# Refining a minibinder against a DUF3892 domain-containing protein

The target was a DUF3892 domain-containing protein from Chloroflexota.

Target sequence: MTVHLPQPEYRDAPRPRHWSRQSQPIAPAEILVDRLQNGWILGKVVKCQRYEYGPGRSVNIYHFTLTSNGETTQIPVHSNPVVRRLIHENNLQIVPLD

Starting binder: GPPRPRTPRELAELAAELRAFLLKRMRDEEEVGEIVDETLRAARRYPDWSEDDLWDALFALYINREMAKQQ

Structure prediction before any mutation:
Amino acid sequence: MTVHLPQPEYRDAPRPRHWSRQSQPIAPAEILVDRLQNGWILGKVVKCQRYEYGPGRSVNIYHFTLTSNGETTQIPVHSNPVVRRLIHENNLQIVPLD
Amino acid sequence: GPPRPRTPRELAELAAELRAFLLKRMRDEEEVGEIVDETLRAARRYPDWSEDDLWDALFALYINREMAKQQ
Repeated sequence: MTVHLPQPEYRDAPRPRHWSRQSQPIAPAEILVDRLQNGWILGKVVKCQRYEYGPGRSVNIYHFTLTSNGETTQIPVHSNPVVRRLIHENNLQIVPLD
Repeated sequence: GPPRPRTPRELAELAAELRAFLLKRMRDEEEVGEIVDETLRAARRYPDWSEDDLWDALFALYINREMAKQQ
């Protein structure tokens, strides 16, 4: 499967510290990019979780599904141009998070 | 066309706003400073991120720190 990776500056970003869902509910986008560069398969559905944190202020958290050798994990990252471009260029379907 | 880099003045104004927001919600000023600094690194590294994208990044960092305290 061919995956359209983020802009080169994201691919060259400093490697993030090890990410754990238990200690960091929202992952740095660099974790997502690193996994894709290491051959993880990007799922076609992205679940969108919206947080409202003040009057007129909200954030979209996108939950990406990545699979490698039968292992599947969810990588939640905040909305930004890298993430939005990844969704668009790979024709991912956005659905609400249950 | 390519987005222009933020000036130091623009970054300083953003930093003040981010800090003011966090100080209303966090007691630890060092932690506030760390979150603001990390958000500003994103602002410098990614000139194509909007102010809204930077606020989203701030919120993600804030949530991660606050959730870690509950574990």

Every structure and every effect on binding described here was computed, not measured.

## Step 1: E17H, A68F and Q71E

In the starting binder, E17 and A68 grazed target R57 and S23, respectively, while Q71 hydrogen-bonded to the backbone of target Q22. In a word, the prediction for E17H, A68F and Q71E was neutral, so the starting design remained the running best. F68 lay against target Q22 and S23, but H17 and E71 had no lasting contacts. Gains and losses may have cancelled.

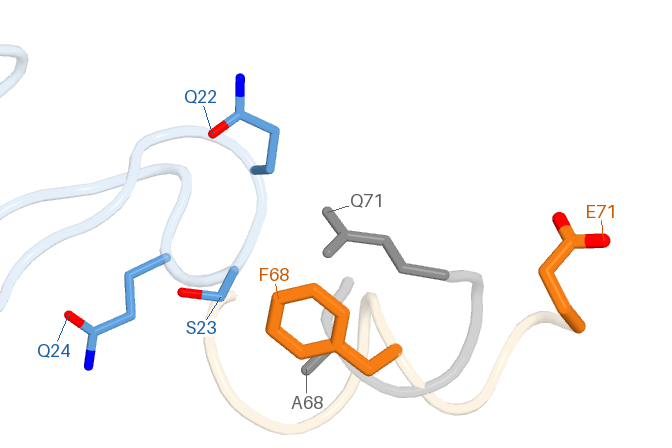
A68F and Q71E near target Q22, S23 and Q24, with old side chains gray, new ones orange and target residues blue. Only one of the repeated predictions is pictured each time, with dashes for its possible hydrogen bonds; some don't hold up in repeat predictions, and the text doesn't count them.

## Step 2: R45L, D48P and F59Y

Binder R45 hydrogen-bonded to the backbone of target E9, D48 brushed target P81, and F59 rested on target Y51 and V59. In the complex, R45L, D48P and F59Y together were predicted to reduce affinity and were dropped. Y59 added target Y53, but L45 and P48 lost touch with the target. Leucine cannot replace arginine's side-chain hydrogen bond, which was one possible cost.

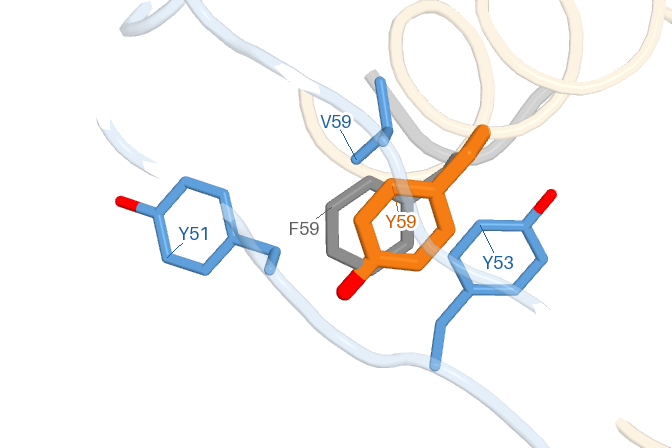
F59Y beside target Y51, Y53 and V59.

## Step 3: D56F, A57T and F59L

On binder helix 3, D56 touched target V59, A57 met target H78, and F59 contacted target Y51 and V59. Next to the running best, the variant with D56F, A57T and F59L was expected to bind worse and was discarded. F56 spread across target Y53, V59 and H78, and T57 hydrogen-bonded to H78. However, L59 reached only target Y53, and binder W49 and W55 each lost a contact, perhaps outweighing the gains.

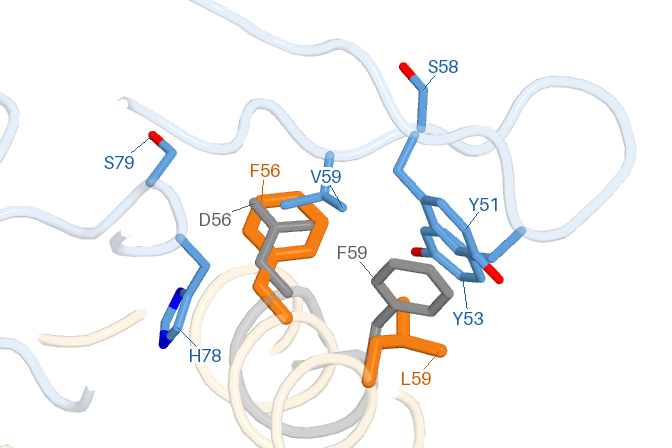
D56F and F59L near target Y51, Y53, V59 and H78.

## Step 4: W49F, A57S and F59Y

The binder's loop residue W49 covered target H78, N80 and P81, while A57 adjoined target H78 and F59 met target Y51 and V59. Predicted binding after W49F, A57S and F59Y was weaker, and none was kept. F49 retained only target P81, S57 hardly reached H78, and Y59 again added Y53. The smaller ring at 49 may have cost more than a new salt bridge from binder D48 to target R85 repaid.

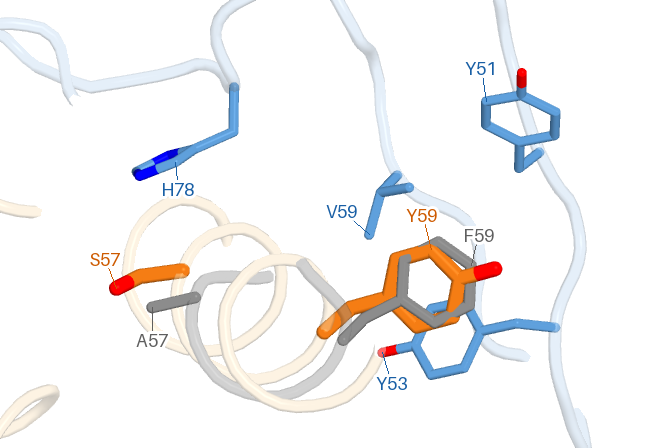
F59Y and A57S with target Y51, Y53, V59 and H78.

## Step 5: A42T

A42, in binder helix 2, had no stable contact with the target. The one-word prediction for A42T was better, and this variant became the running best. Threonine made no stable contact either, so the contacts did not explain the gain. An indirect effect on the binder's shape was one possibility.

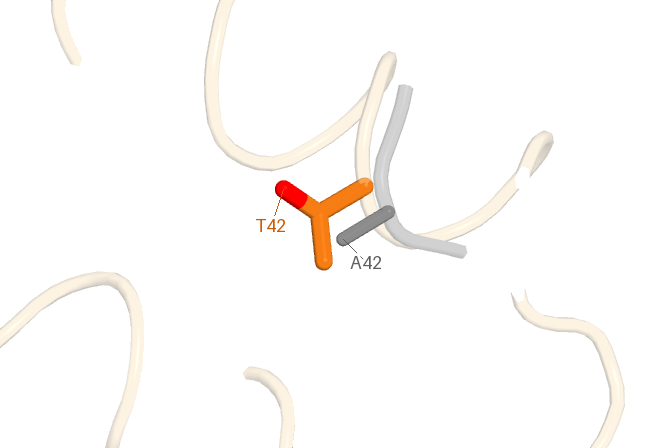
A42T, with no target residue close enough to be drawn.

## Step 6: D53E

Binder D53, in helix 3, sat against target P81 and formed a salt bridge with target R84. For the complex, D53E was computed to be a strongly affinity-reducing substitution and was rejected. Glutamate kept both interactions, leaving no obvious cause. Its extra methylene may have fitted poorly in a space suited to aspartate.

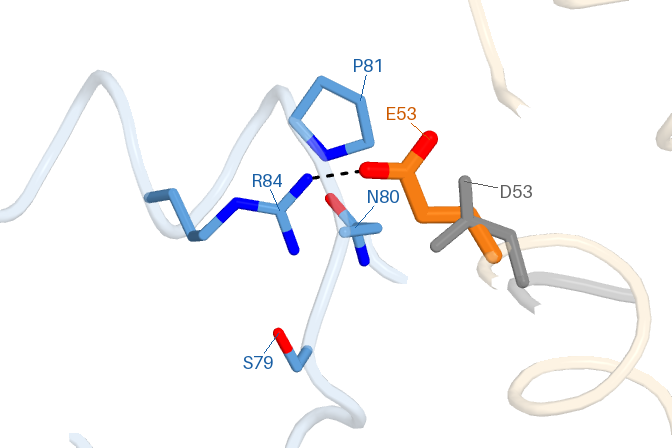
D53E beside target P81 and R84.

## Step 7: A57L, A60L and M67I

Along helix 3, binder A57 skimmed target H78, A60 touched target I26, and M67 leaned on target P25. Compared with the running best, the A57L, A60L and M67I variant was predicted to bind worse and was set aside. L60 added target H78, while L57 and I67 changed little. Binder D56 lost target H78 and I63 lost target I26, suggesting that the added bulk displaced neighbours.

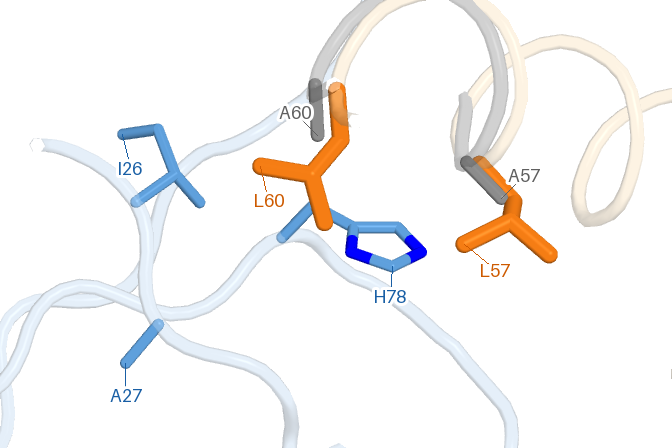
A60L and A57L near target I26, A27 and H78.

## Step 8: Q71E

The binder's last residue, Q71, now only brushed target Q22. Modelled binding after Q71E was about the same, so the running best stood. Glutamate made equally faint contact, and a charge at this probably mobile chain end seemed to matter little.

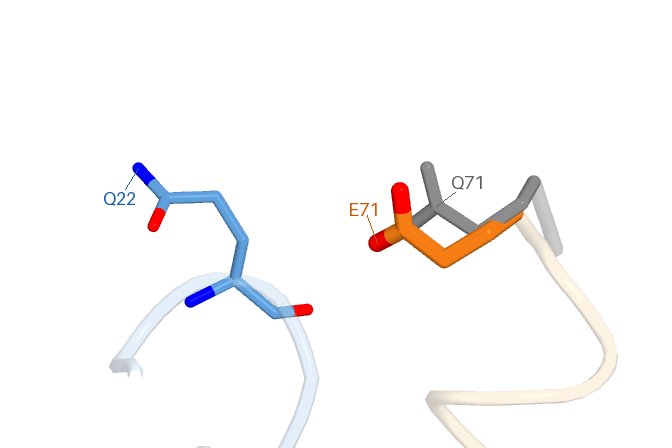
Q71E next to target Q22.

## Step 9: W49M, A57M and Q71V

Binder W49 now spanned target Y10, H78, N80 and P81, while A57 and Q71 lightly touched target H78 and Q22, respectively. Summed up briefly, the prediction for W49M, A57M and Q71V was much worse, and they were abandoned. M49 lost target H78, M57 pressed against it, and V71 stayed marginal. Several neighbouring contacts also shifted. Losing tryptophan's broad ring was a plausible cause, though not an isolated one.

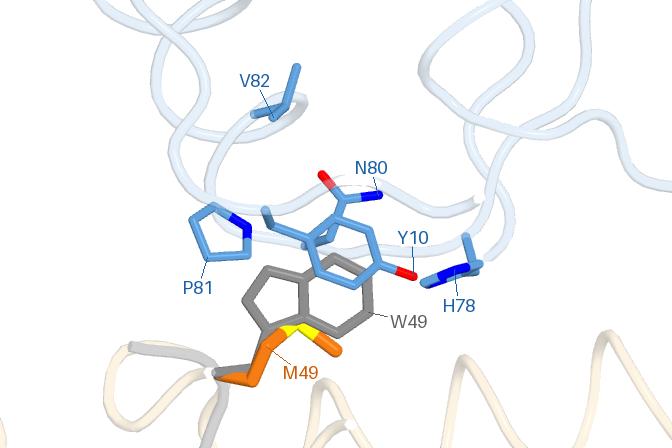
W49M among target Y10, H78, N80 and P81.

## Step 10: W49Y

Binder W49, with those same four target partners, was next changed alone. In the modelled complex, W49Y was an affinity-reducing substitution, so tryptophan stayed. Tyrosine held target N80 and P81 but lost Y10 and H78. As with phenylalanine and methionine, the smaller side chain apparently covered too little of this surface.

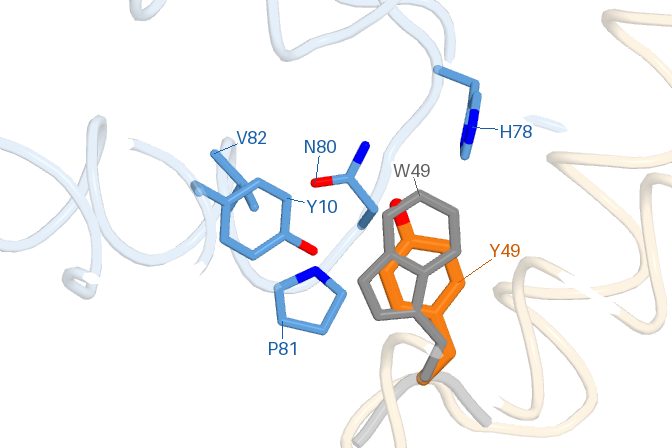
W49Y with target Y10, H78, N80 and P81.

## Step 11: N64Q

Binder N64, in helix 3, nestled against target Q24 and P25 and hydrogen-bonded to the backbone of target I26. Relative to the running best, N64Q was expected to bind worse and was not retained. Glutamine preserved the bond but traded contact with target Q24 for I26. Farther along the helix, binder D56 and F59 each lost a contact while I63 gained one, hinting that the longer amide shifted the fit.

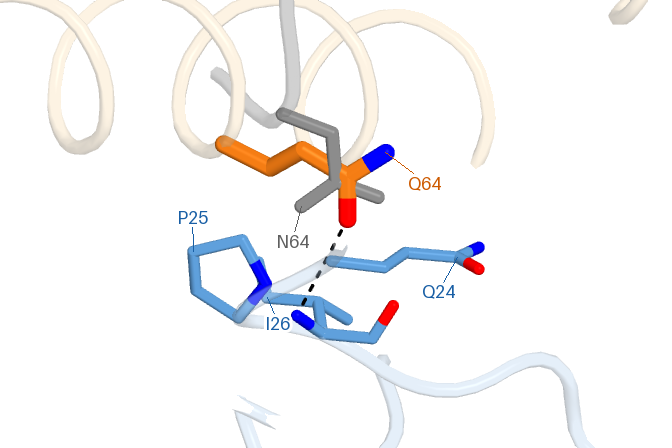
N64Q against target Q24, P25 and I26.

## Step 12: E13R, A57L and F59Y

E13, in binder helix 1, made no persistent target contact. Binder A57 grazed target H78, and F59 touched target Y51, Y53 and V59. Binding after E13R, A57L and F59Y was computed to be weaker, leaving the running best unchanged. R13 stayed out of the interface and Y59 kept the same partners. L57 settled against target H78 as binder D56 lost it, perhaps an unfavorable exchange.

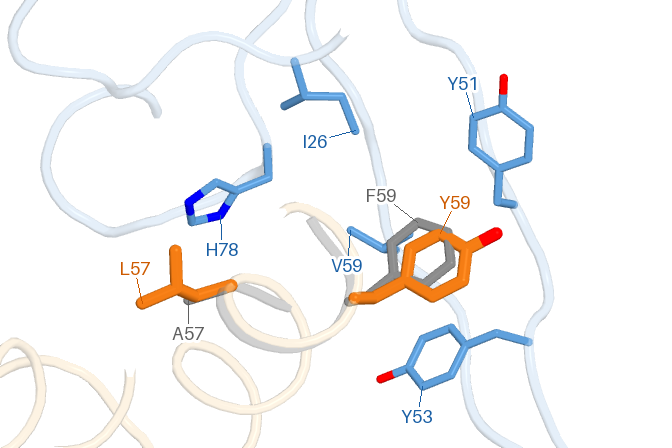
F59Y and A57L near target Y51, Y53, V59 and H78.

## Step 13: A60M

Binder A60 rested on target I26. The predicted effect of A60M was, in a word, neutral, and alanine was retained. Methionine reached target I26, I61 and H78, and the backbone of binder D56 gained a hydrogen bond to target Y53. Yet binder D56, F59 and I63 each lost a contact, so the longer side chain seemed mainly to redistribute the packing.

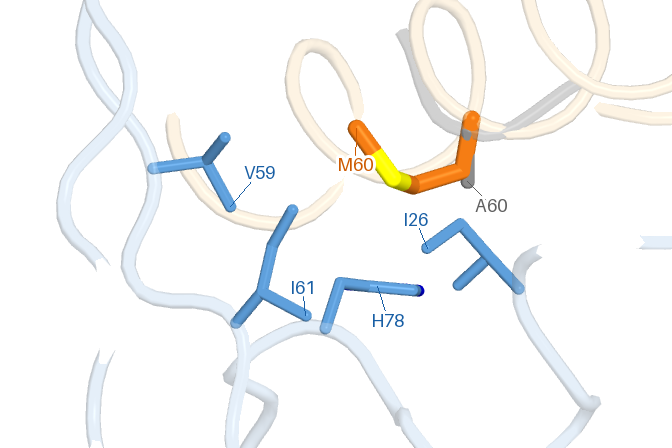
A60M among target I26, V59, I61 and H78.

## Step 14: W55H

W55, in binder helix 3, lay against target R57. For the bound pair, W55H was predicted to enhance affinity, giving a new running best. Histidine kept that contact, while binder R25 gained a hydrogen bond to the backbone of target Y53 and binder I63 lost target I26. The smaller ring may have let helix 1 approach the target's strand.

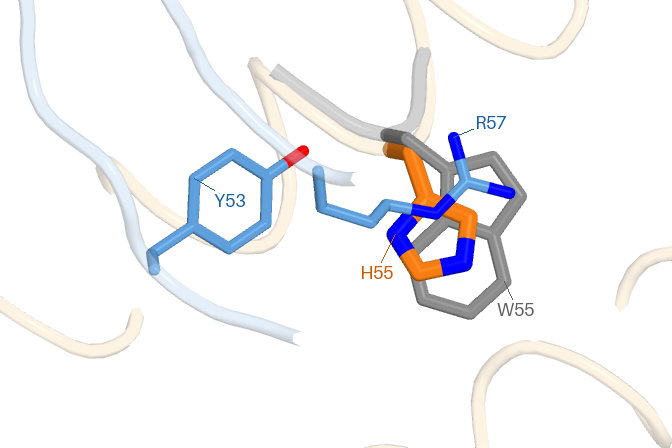
W55H beside target Y53 and R57.

## Step 15: D56N

Binder D56 now hydrogen-bonded to target Y53 and touched target V59 and H78. Next to the running best, D56N was expected to bind about equally well and was not adopted. Asparagine lost only the contact with target H78. Its similar size and ability to hydrogen-bond apparently sufficed in this setting.

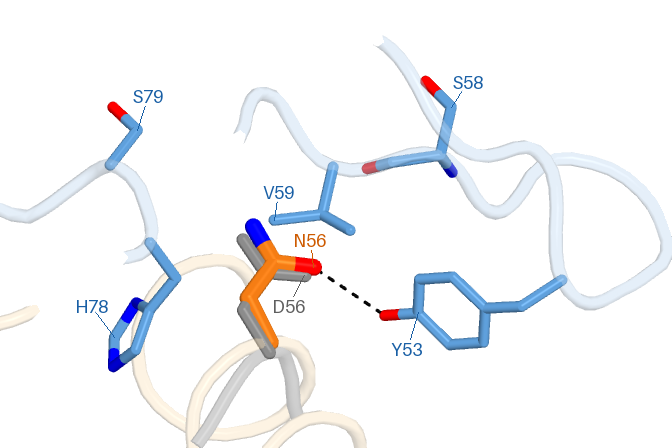
D56N with target Y53, V59 and H78.

## Step 16: F21M, R25Y and A57Q

In binder helix 1, F21 touched target Y53 and R25 hydrogen-bonded to that residue's backbone. In helix 3, A57 just reached target H78. Predicted binding after F21M, R25Y and A57Q was stronger, and all three entered the running best.

Y25 took over the contact with target Y53, M21 merely brushed target R57, and Q57 both lay against and hydrogen-bonded to target H78. Binder R45, Y46 and A60 gained contacts, whereas W49 lost target H78 and both D52 and H55 lost target R57. The aromatic pairing and glutamine's long polar reach may have helped, but neither was tested alone.

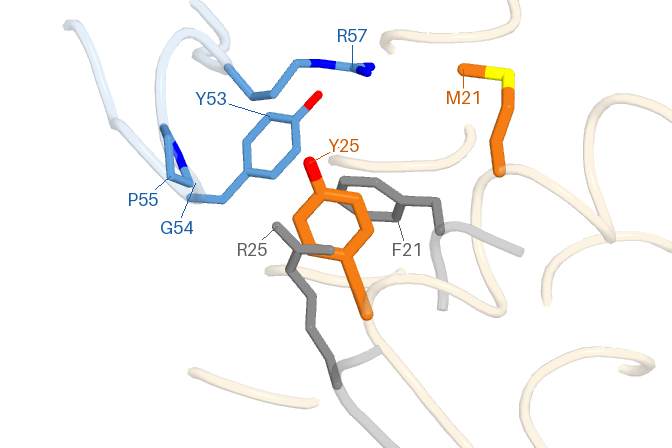
R25Y and F21M near target Y53, G54 and R57.

## Step 17: D56N

In the updated binder, D56 touched only target V59. In short, the prediction for D56N was now much worse, so aspartate stayed. N56 added target H78, but binder R45 lost its salt bridge to target E30 and its hydrogen bond to the backbone of P14, and binder Y46 lost target V82. New contacts from binder R45 and D48 apparently did not compensate. The contrast with step 15 suggested that this substitution's effect depended on the surrounding residues.

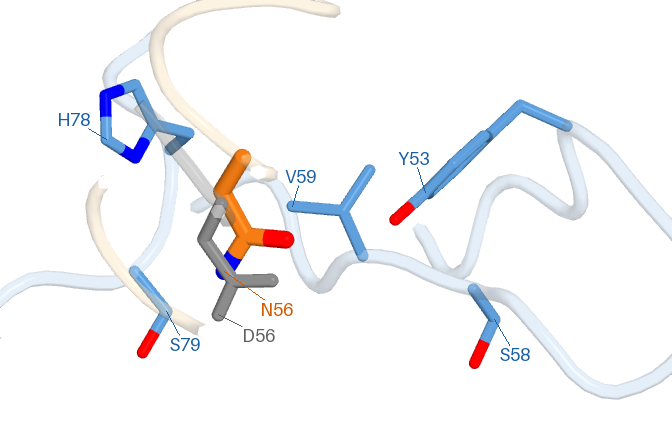
D56N near target Y53, V59, H78 and S79.

## What this target wants from a binder

The overall best design came from step 16 and carried F21M, R25Y, A42T, W55H and A57Q. It was predicted to bind far better than the start, with a confidently modelled interface.

Final binder: GPPRPRTPRELAELAAELRAMLLKYMRDEEEVGEIVDETLRTARRYPDWSEDDLHDQLFALYINREMAKQQ

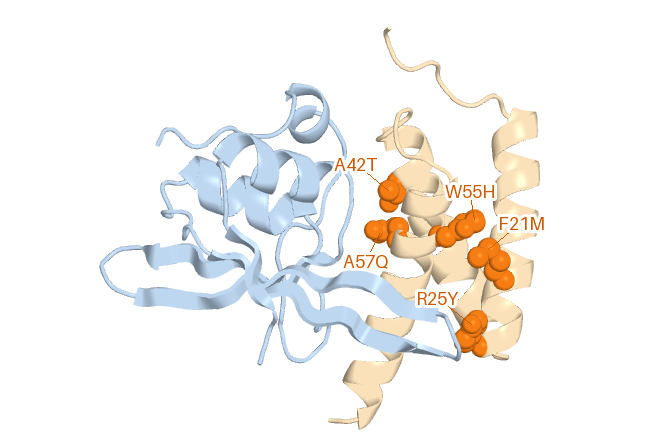
The final complex, with the target pale blue, the binder pale orange and side chains that differ from the start as orange spheres.

The predictions most clearly favored tryptophan at binder position 49, against target N80 and P81, and short polar side chains at two other positions: D53 for the salt bridge to target R84, and N64 for the backbone of target I26. They also favored T42, the compact ring of H55 and, as a group, M21, Y25 against target Y53, and Q57 bonded to target H78.

In the final model, binder R45 and Y46 supplied polar partners for target E30. Binder F59, Y62, I63 and M67 formed a largely hydrophobic face over target P25, I26, Y51, Y53 and V59.

The predictions argued against shrinking binder W49, lengthening D53 or N64, and removing the charge of D56 in the final design. Replacing F59 or putting leucine or methionine at 57 always accompanied weaker predicted binding, though only in combinations. Methionine at 60 and glutamate at 71 offered no predicted gain, and extra contacts often came at a neighbour's expense.